# An antibody interface on a Phycisphaerae HMA domain protein

The target is an HMA domain-containing protein from Phycisphaerae, or possibly one domain of it. Its site consists mostly of strands and loops, with a mix of charged, polar and hydrophobic side chains.

Target sequence: MERGPLIQVLEEMVGSTKELDLHMTGASETVELRNVEKVEALISQHGIRVTTKQNVIYIDASHVSMAWQTRL

Starting antibody Fv: VH: QVQLVQSGAEVKKPGASVKVSCKAFGYIFTYFNVHWVRQAPGQGLEWVGWINPYDGGTNYAQKFQGRVTMTRDTSISTAYMELSRLRSDDTAVYYCARERGFSGKLDIWGQGTMVTVSS VL: DIQMTQSPSSVSASVGDRVTIACRASESIDYDLNWYQQRPGKAPQLLIYAANRLQSGVPSRFSGSGSGTDFTLTINSLQPEDFATYYCQQSDTSSYTFGGGTKLEIK

Binder residues carry H: for the heavy chain or L: for the light chain, and residues without a prefix belong to the target. Numbering is sequential along each chain. Every structure and outcome here is computed, and none comes from an experiment. Each mutant is built on and compared with the current lead, the best design so far.

## The heavy-chain loops

We begin with asparagine in place of H:Arg100. This CDR-H3 arginine forms salt bridges with target Glu29 and Glu32 and hydrogen-bonds to Thr30. Predicted affinity is reduced. The asparagine reaches the Glu32 backbone, but a short, neutral amide probably cannot replace a positive charge held between two carboxylates.

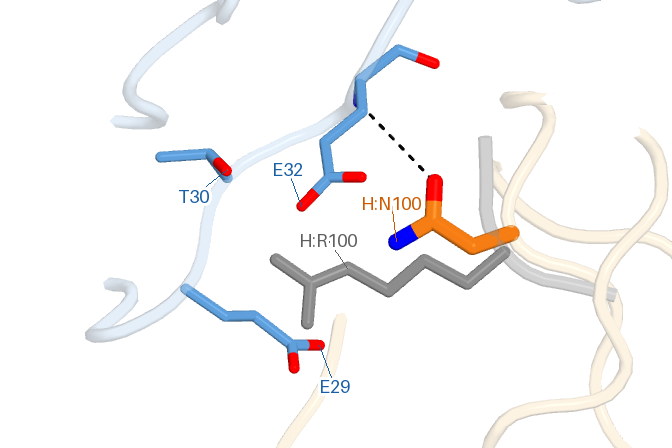
Asparagine in place of H:Arg100 near Glu29, Thr30 and Glu32, with the old side chain gray, the new one orange and target residues blue. In every panel, a dashed line is a polar contact in that particular model; the discussion ignores those that don't recur across predictions.

Next comes serine in place of H:Asp55, a CDR-H2 residue that rests against target Tyr58 and hydrogen-bonds to it. Relative to the current lead, this mutant is predicted to bind worse. Serine keeps the packing but loses the hydrogen bond, which suggests that the bond matters.

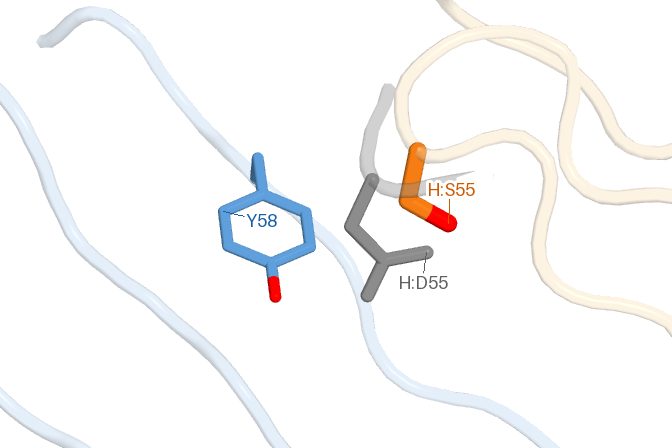
Serine in place of H:Asp55, beside target Tyr58.

A double mutant has leucine in place of H:Tyr31, which lies against target Met24 and Val31, and isoleucine in place of H:Tyr54, which meets Tyr58. The modelled interaction loses much of its strength, and no reliable pose emerges. Branched side chains may cover this surface less well than flat rings, though the two effects cannot be separated.

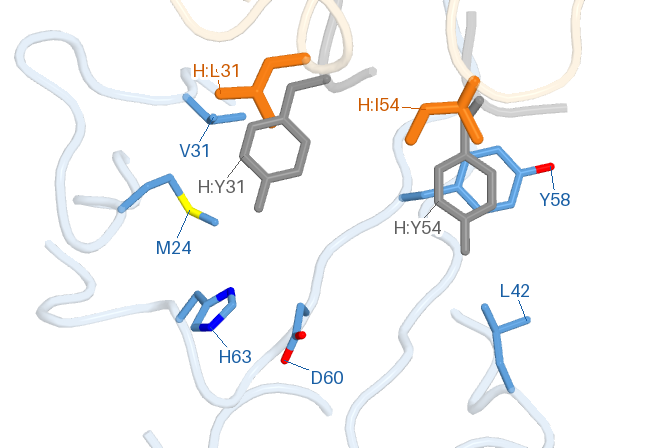
Leucine in place of H:Tyr31 and isoleucine in place of H:Tyr54, with target Met24, Val31 and Tyr58.

Now consider lysine in place of H:Tyr31, replacing only the ring on Met24 and Val31. The point to note is that it greatly weakens the predicted interaction. The pose is uncertain, but a flexible, charged side chain is plausibly a poor partner for this hydrophobic patch.

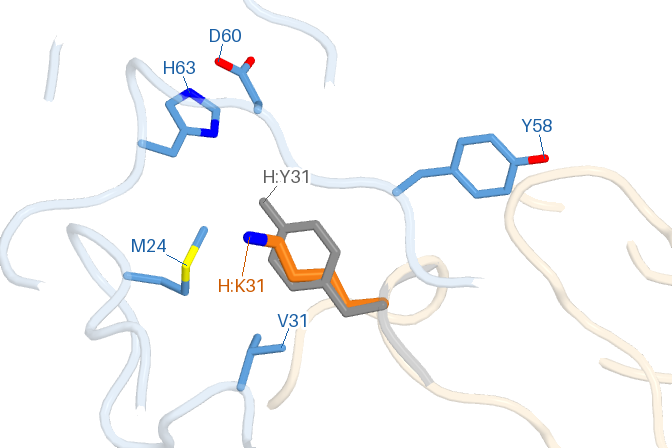
Lysine in place of H:Tyr31, laid onto the earlier pose near target Met24, Val31 and Tyr58.

## Around target Glu19 and Arg34

In CDR-L2 we put tyrosine in place of L:Arg53, which forms a salt bridge with target Glu19 while sitting near the like charge of Arg34. Computed binding strength is far lower than for the current lead, with no dependable pose. Losing the salt bridge probably costs more than relieving the repulsion gains.

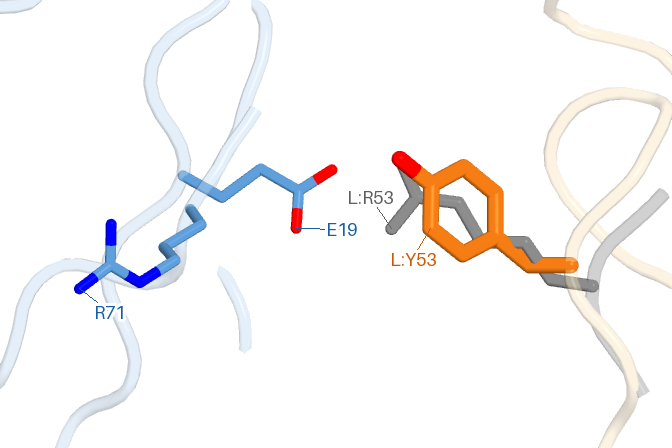
Tyrosine in place of L:Arg53, with target Glu19 and Arg71.

Still working from the starting design, take isoleucine in place of H:Phe102. The phenylalanine contacts target Glu19, Glu32 and Arg34, and shares a backbone hydrogen bond with Glu32. Predicted binding is improved, and this mutant becomes the current lead.

Isoleucine retains only the packing against Glu32 and Arg34, while elsewhere H:Ile28 meets target Ala27 and H:Glu99 meets Asn55. The local contacts do not explain the gain, but a smaller side chain may let neighbouring residues settle closer.

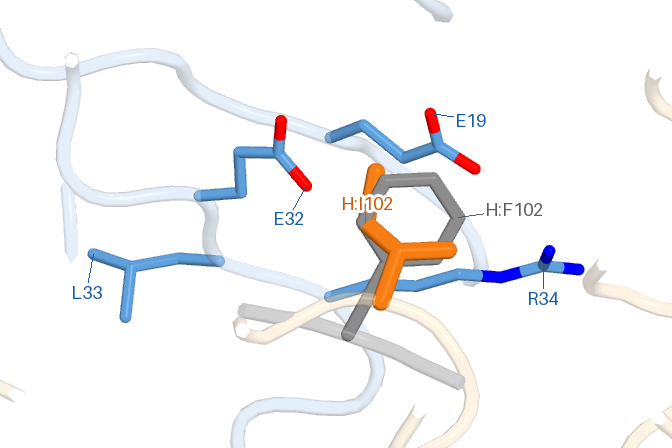
Isoleucine in place of H:Phe102, with target Glu19, Glu32 and Arg34.

The next change is tyrosine in place of H:Ile102, the residue now lying on Glu32 and Arg34. Affinity for the target is predicted to fall. Tyrosine sits against Leu33 and Arg34, and H:Glu99 loses its packing with Asn55. Both aromatic residues trail isoleucine, so this spot appears to prefer something more compact.

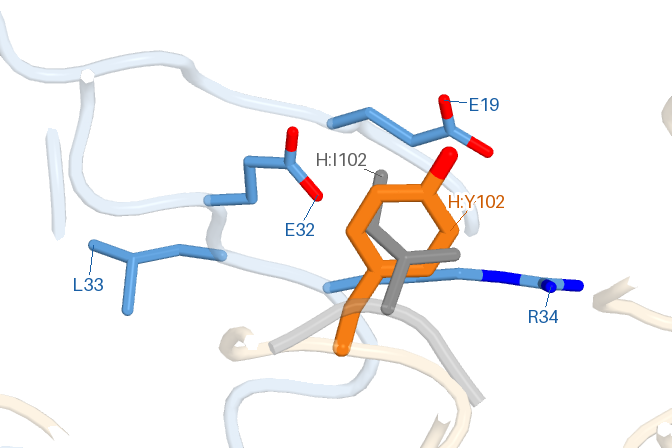
Tyrosine in place of H:Ile102, with target Glu32, Leu33 and Arg34.

## The target loop from Lys53 to Asn55

One mutant combines leucine in place of H:Phe32, which touches target Val31, with methionine in place of L:Asp32, which pairs with Lys53 and hydrogen-bonds to Gln54. It is expected to bind far worse than the current lead and cannot be placed with confidence. Methionine cannot form the salt bridge and leucine lacks the ring, so either change could be responsible.

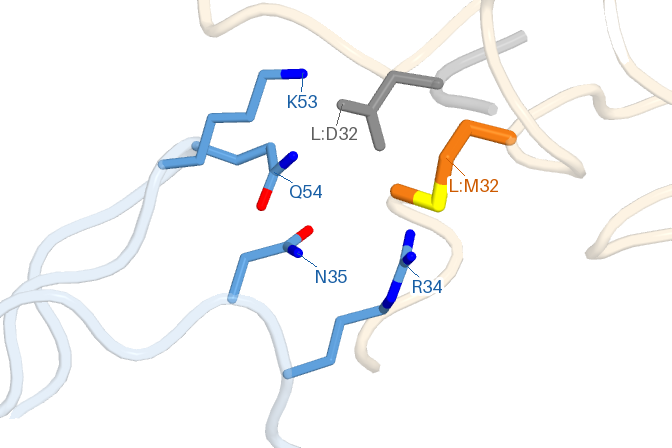
Methionine in place of L:Asp32, near target Lys53 and Gln54.

Another has leucine in place of H:Glu99 and aspartate in place of L:Arg53. The glutamate touches and hydrogen-bonds to target Asn55, while the arginine pairs with Glu19 near Arg34 and Arg71. The computed interaction loses a great deal of strength, leaving the pose unresolved. Aspartate may repel Glu19, and leucine's side chain cannot hydrogen-bond, but their separate costs are unknown.

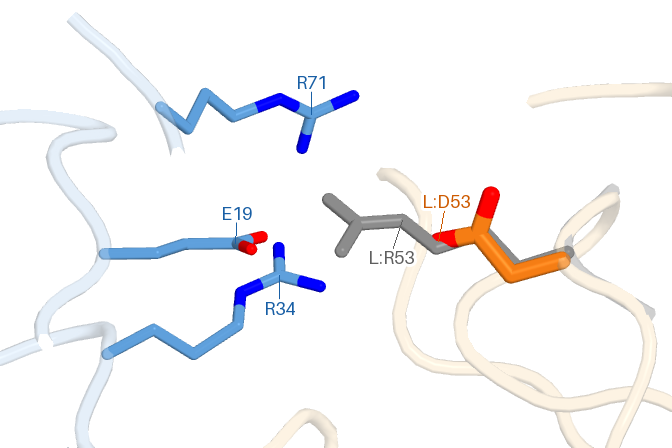
Aspartate in place of L:Arg53, with target Glu19, Arg34 and Arg71.

Now take asparagine in place of H:Ile102, on target Glu32 and Arg34, together with arginine in place of L:Asp92, a salt-bridge partner of Lys53. This pair weakens the predicted interaction.

The asparagine makes hydrogen bonds with Thr52, Gln54 and the backbones of Glu32 and Arg34. However, the arginine brings positive charge beside Lys53, H:Glu99 lets go of Asn55, and H:Tyr31 leaves Val31. The new bonds apparently fail to offset these costs.

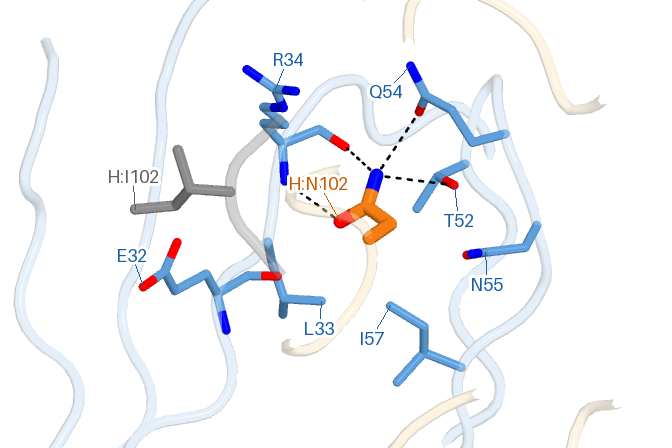
Asparagine in place of H:Ile102 near target Glu32, Arg34, Thr52 and Gln54, with the old binder laid onto the new pose.

The following mutant has threonine in place of H:Gly101, which only grazes target Glu32 and Gln54, and glycine in place of L:Ser91, whose backbone hydrogen-bonds to Gln54. Modelled binding strength is higher than for the current lead, and both changes are carried forward.

Threonine hydrogen-bonds to the Glu32 backbone and touches Ile57, while L:Gly91 keeps the bond to Gln54. H:Arg100 gives up some packing and a hydrogen bond. Threonine may be filling unused space, although this mutant cannot divide the credit.

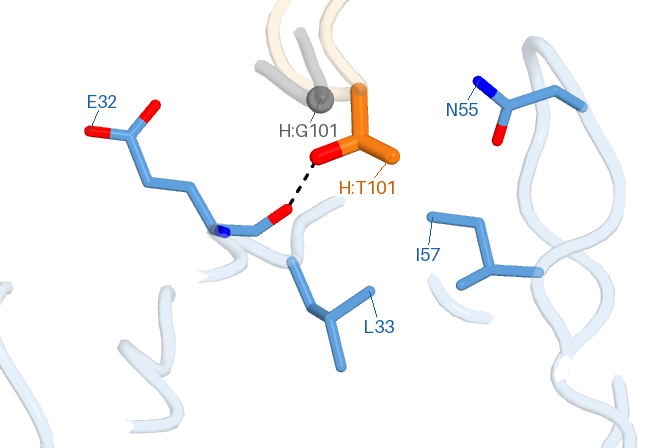
Threonine in place of H:Gly101, with target Glu32, Leu33, Asn55 and Ile57.

## CDR-H2 and the light-chain side of the site

Consider asparagine in place of H:Tyr54, which rests on target Tyr58, with lysine in place of L:Arg53, which pairs with Glu19 and now also leans on Arg71. Binding is predicted to be impaired. The Tyr58 contact and the Glu19 salt bridge both survive, but the packing against Arg71 goes. One or both smaller side chains may offer too little surface.

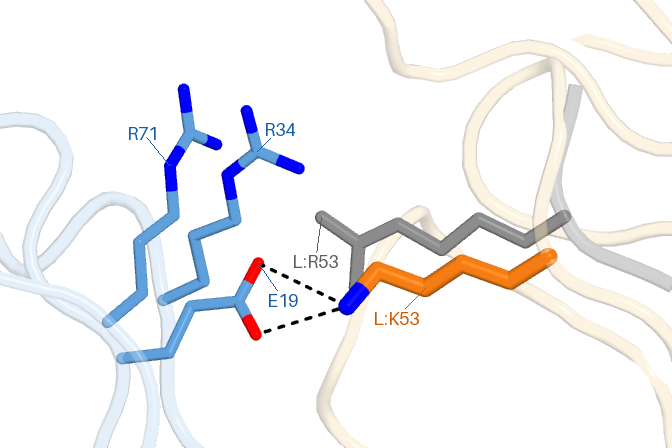
Lysine in place of L:Arg53, with target Glu19, Arg34 and Arg71.

Next we put glycine in place of H:Asp55, the hydrogen-bond partner of target Tyr58, and arginine in place of H:Ser103, which just brushes Gln54. Predicted affinity drops sharply, with no trustworthy pose to inspect. The lost aspartate probably contributes, as the earlier serine mutant suggests, and arginine may add unwelcome bulk and charge near Arg34.

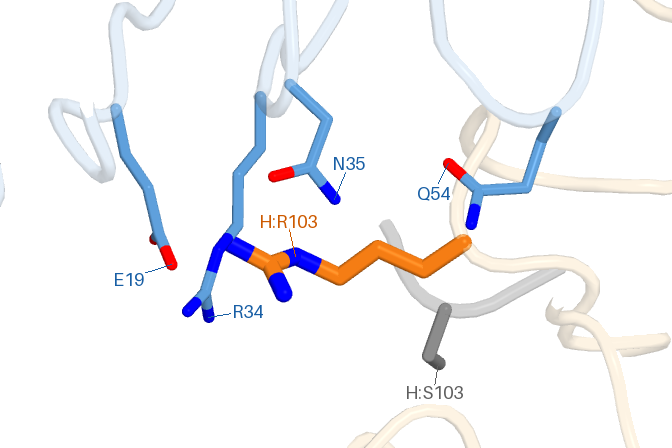
Arginine in place of H:Ser103, laid onto the earlier pose near target Glu19, Arg34 and Gln54.

Another pairing is isoleucine in place of H:Asn52, which hydrogen-bonds to the backbone of target Val56, and leucine in place of L:Asp32, the partner of Lys53 and Gln54. Relative to the current lead, it is computed to bind far worse, and its placement is uncertain. Neither hydrocarbon side chain can supply the original polar bonds. Both mutants lacking L:Asp32 fare badly, which implicates that residue without isolating it.

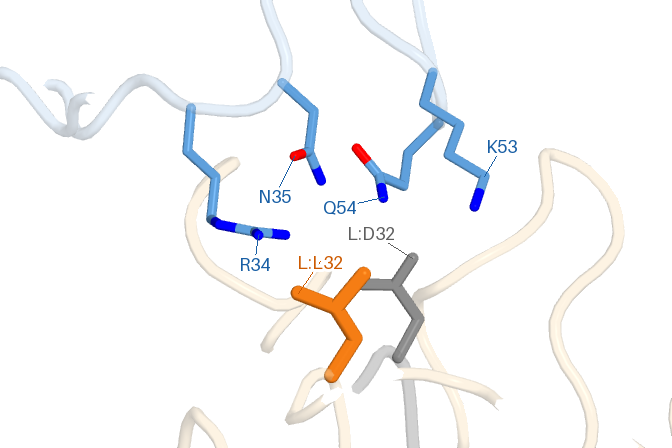
Leucine in place of L:Asp32, near target Lys53 and Gln54.

## CDR-L1 and CDR-H3

Now try aspartate in place of L:Tyr31, which has no consistent contact with the target. The modelled interaction gains strength, and this mutant becomes the current lead. The aspartate forms a salt bridge with target Arg34, the likely source of the gain. Meanwhile H:Thr101 trades Ile57 for Thr52 and a hydrogen bond to Asn55, H:Ile102 reaches Glu19, and H:Lys105 loses its salt bridge with Glu32.

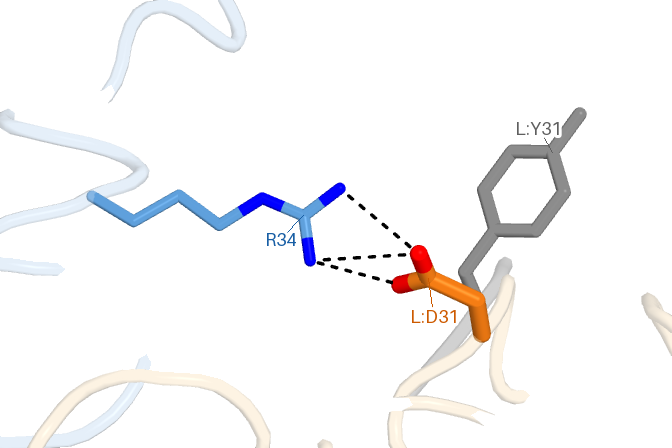
Aspartate in place of L:Tyr31, with target Arg34.

Then comes serine in place of H:Thr101. The threonine hydrogen-bonds to target Asn55 and the Glu32 backbone, and nestles against Leu33, Thr52 and Asn55. This change weakens the predicted interaction. Serine makes only glancing contacts despite keeping a hydroxyl, so threonine's methyl group probably both fills space and orients that hydroxyl.

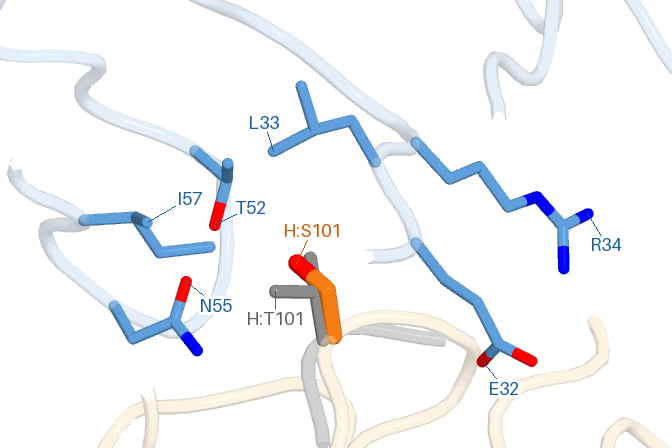
Serine in place of H:Thr101, with target Glu32, Leu33, Thr52 and Asn55.

## The whole interface

The best design has threonine in place of H:Gly101, isoleucine in place of H:Phe102, aspartate in place of L:Tyr31 and glycine in place of L:Ser91. It is predicted to bind far better than the starting design, and its interface is modelled with confidence.

Final sequence: VH: QVQLVQSGAEVKKPGASVKVSCKAFGYIFTYFNVHWVRQAPGQGLEWVGWINPYDGGTNYAQKFQGRVTMTRDTSISTAYMELSRLRSDDTAVYYCARERTISGKLDIWGQGTMVTVSS VL: DIQMTQSPSSVSASVGDRVTIACRASESIDDDLNWYQQRPGKAPQLLIYAANRLQSGVPSRFSGSGSGTDFTLTINSLQPEDFATYYCQQGDTSSYTFGGGTKLEIK

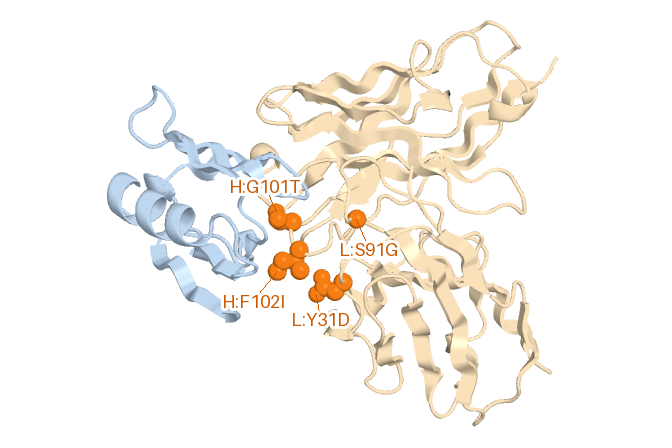
The final complex, with the target pale blue, the binder pale orange and side chains that differ from the start as orange spheres.

The predictions favor charges matched locally across this site. Arginine suits H:100, facing target Glu29 and Glu32, and L:53, facing Glu19. Aspartate suits L:31, facing Arg34, and probably L:32 and L:92, facing Lys53, though the evidence for those two comes from double mutants.

They also favor a close fit in CDR-H3, with the β-branched threonine at H:101 and isoleucine at H:102. In the other heavy-chain loops, they support tyrosine at H:31 against target Met24 and Val31, and aspartate at H:55 to bond with Tyr58. H:Phe32, H:Asn52, H:Tyr54 and H:Glu99 seem worth keeping, although none is changed alone.

The changes to avoid, on these predictions, are swapping a salt-bridging arginine for a neutral residue, putting a like charge where an opposite one pairs with the target, stripping aromatic rings from CDR-H1 and CDR-H2, shrinking H:101 and returning a ring to H:102.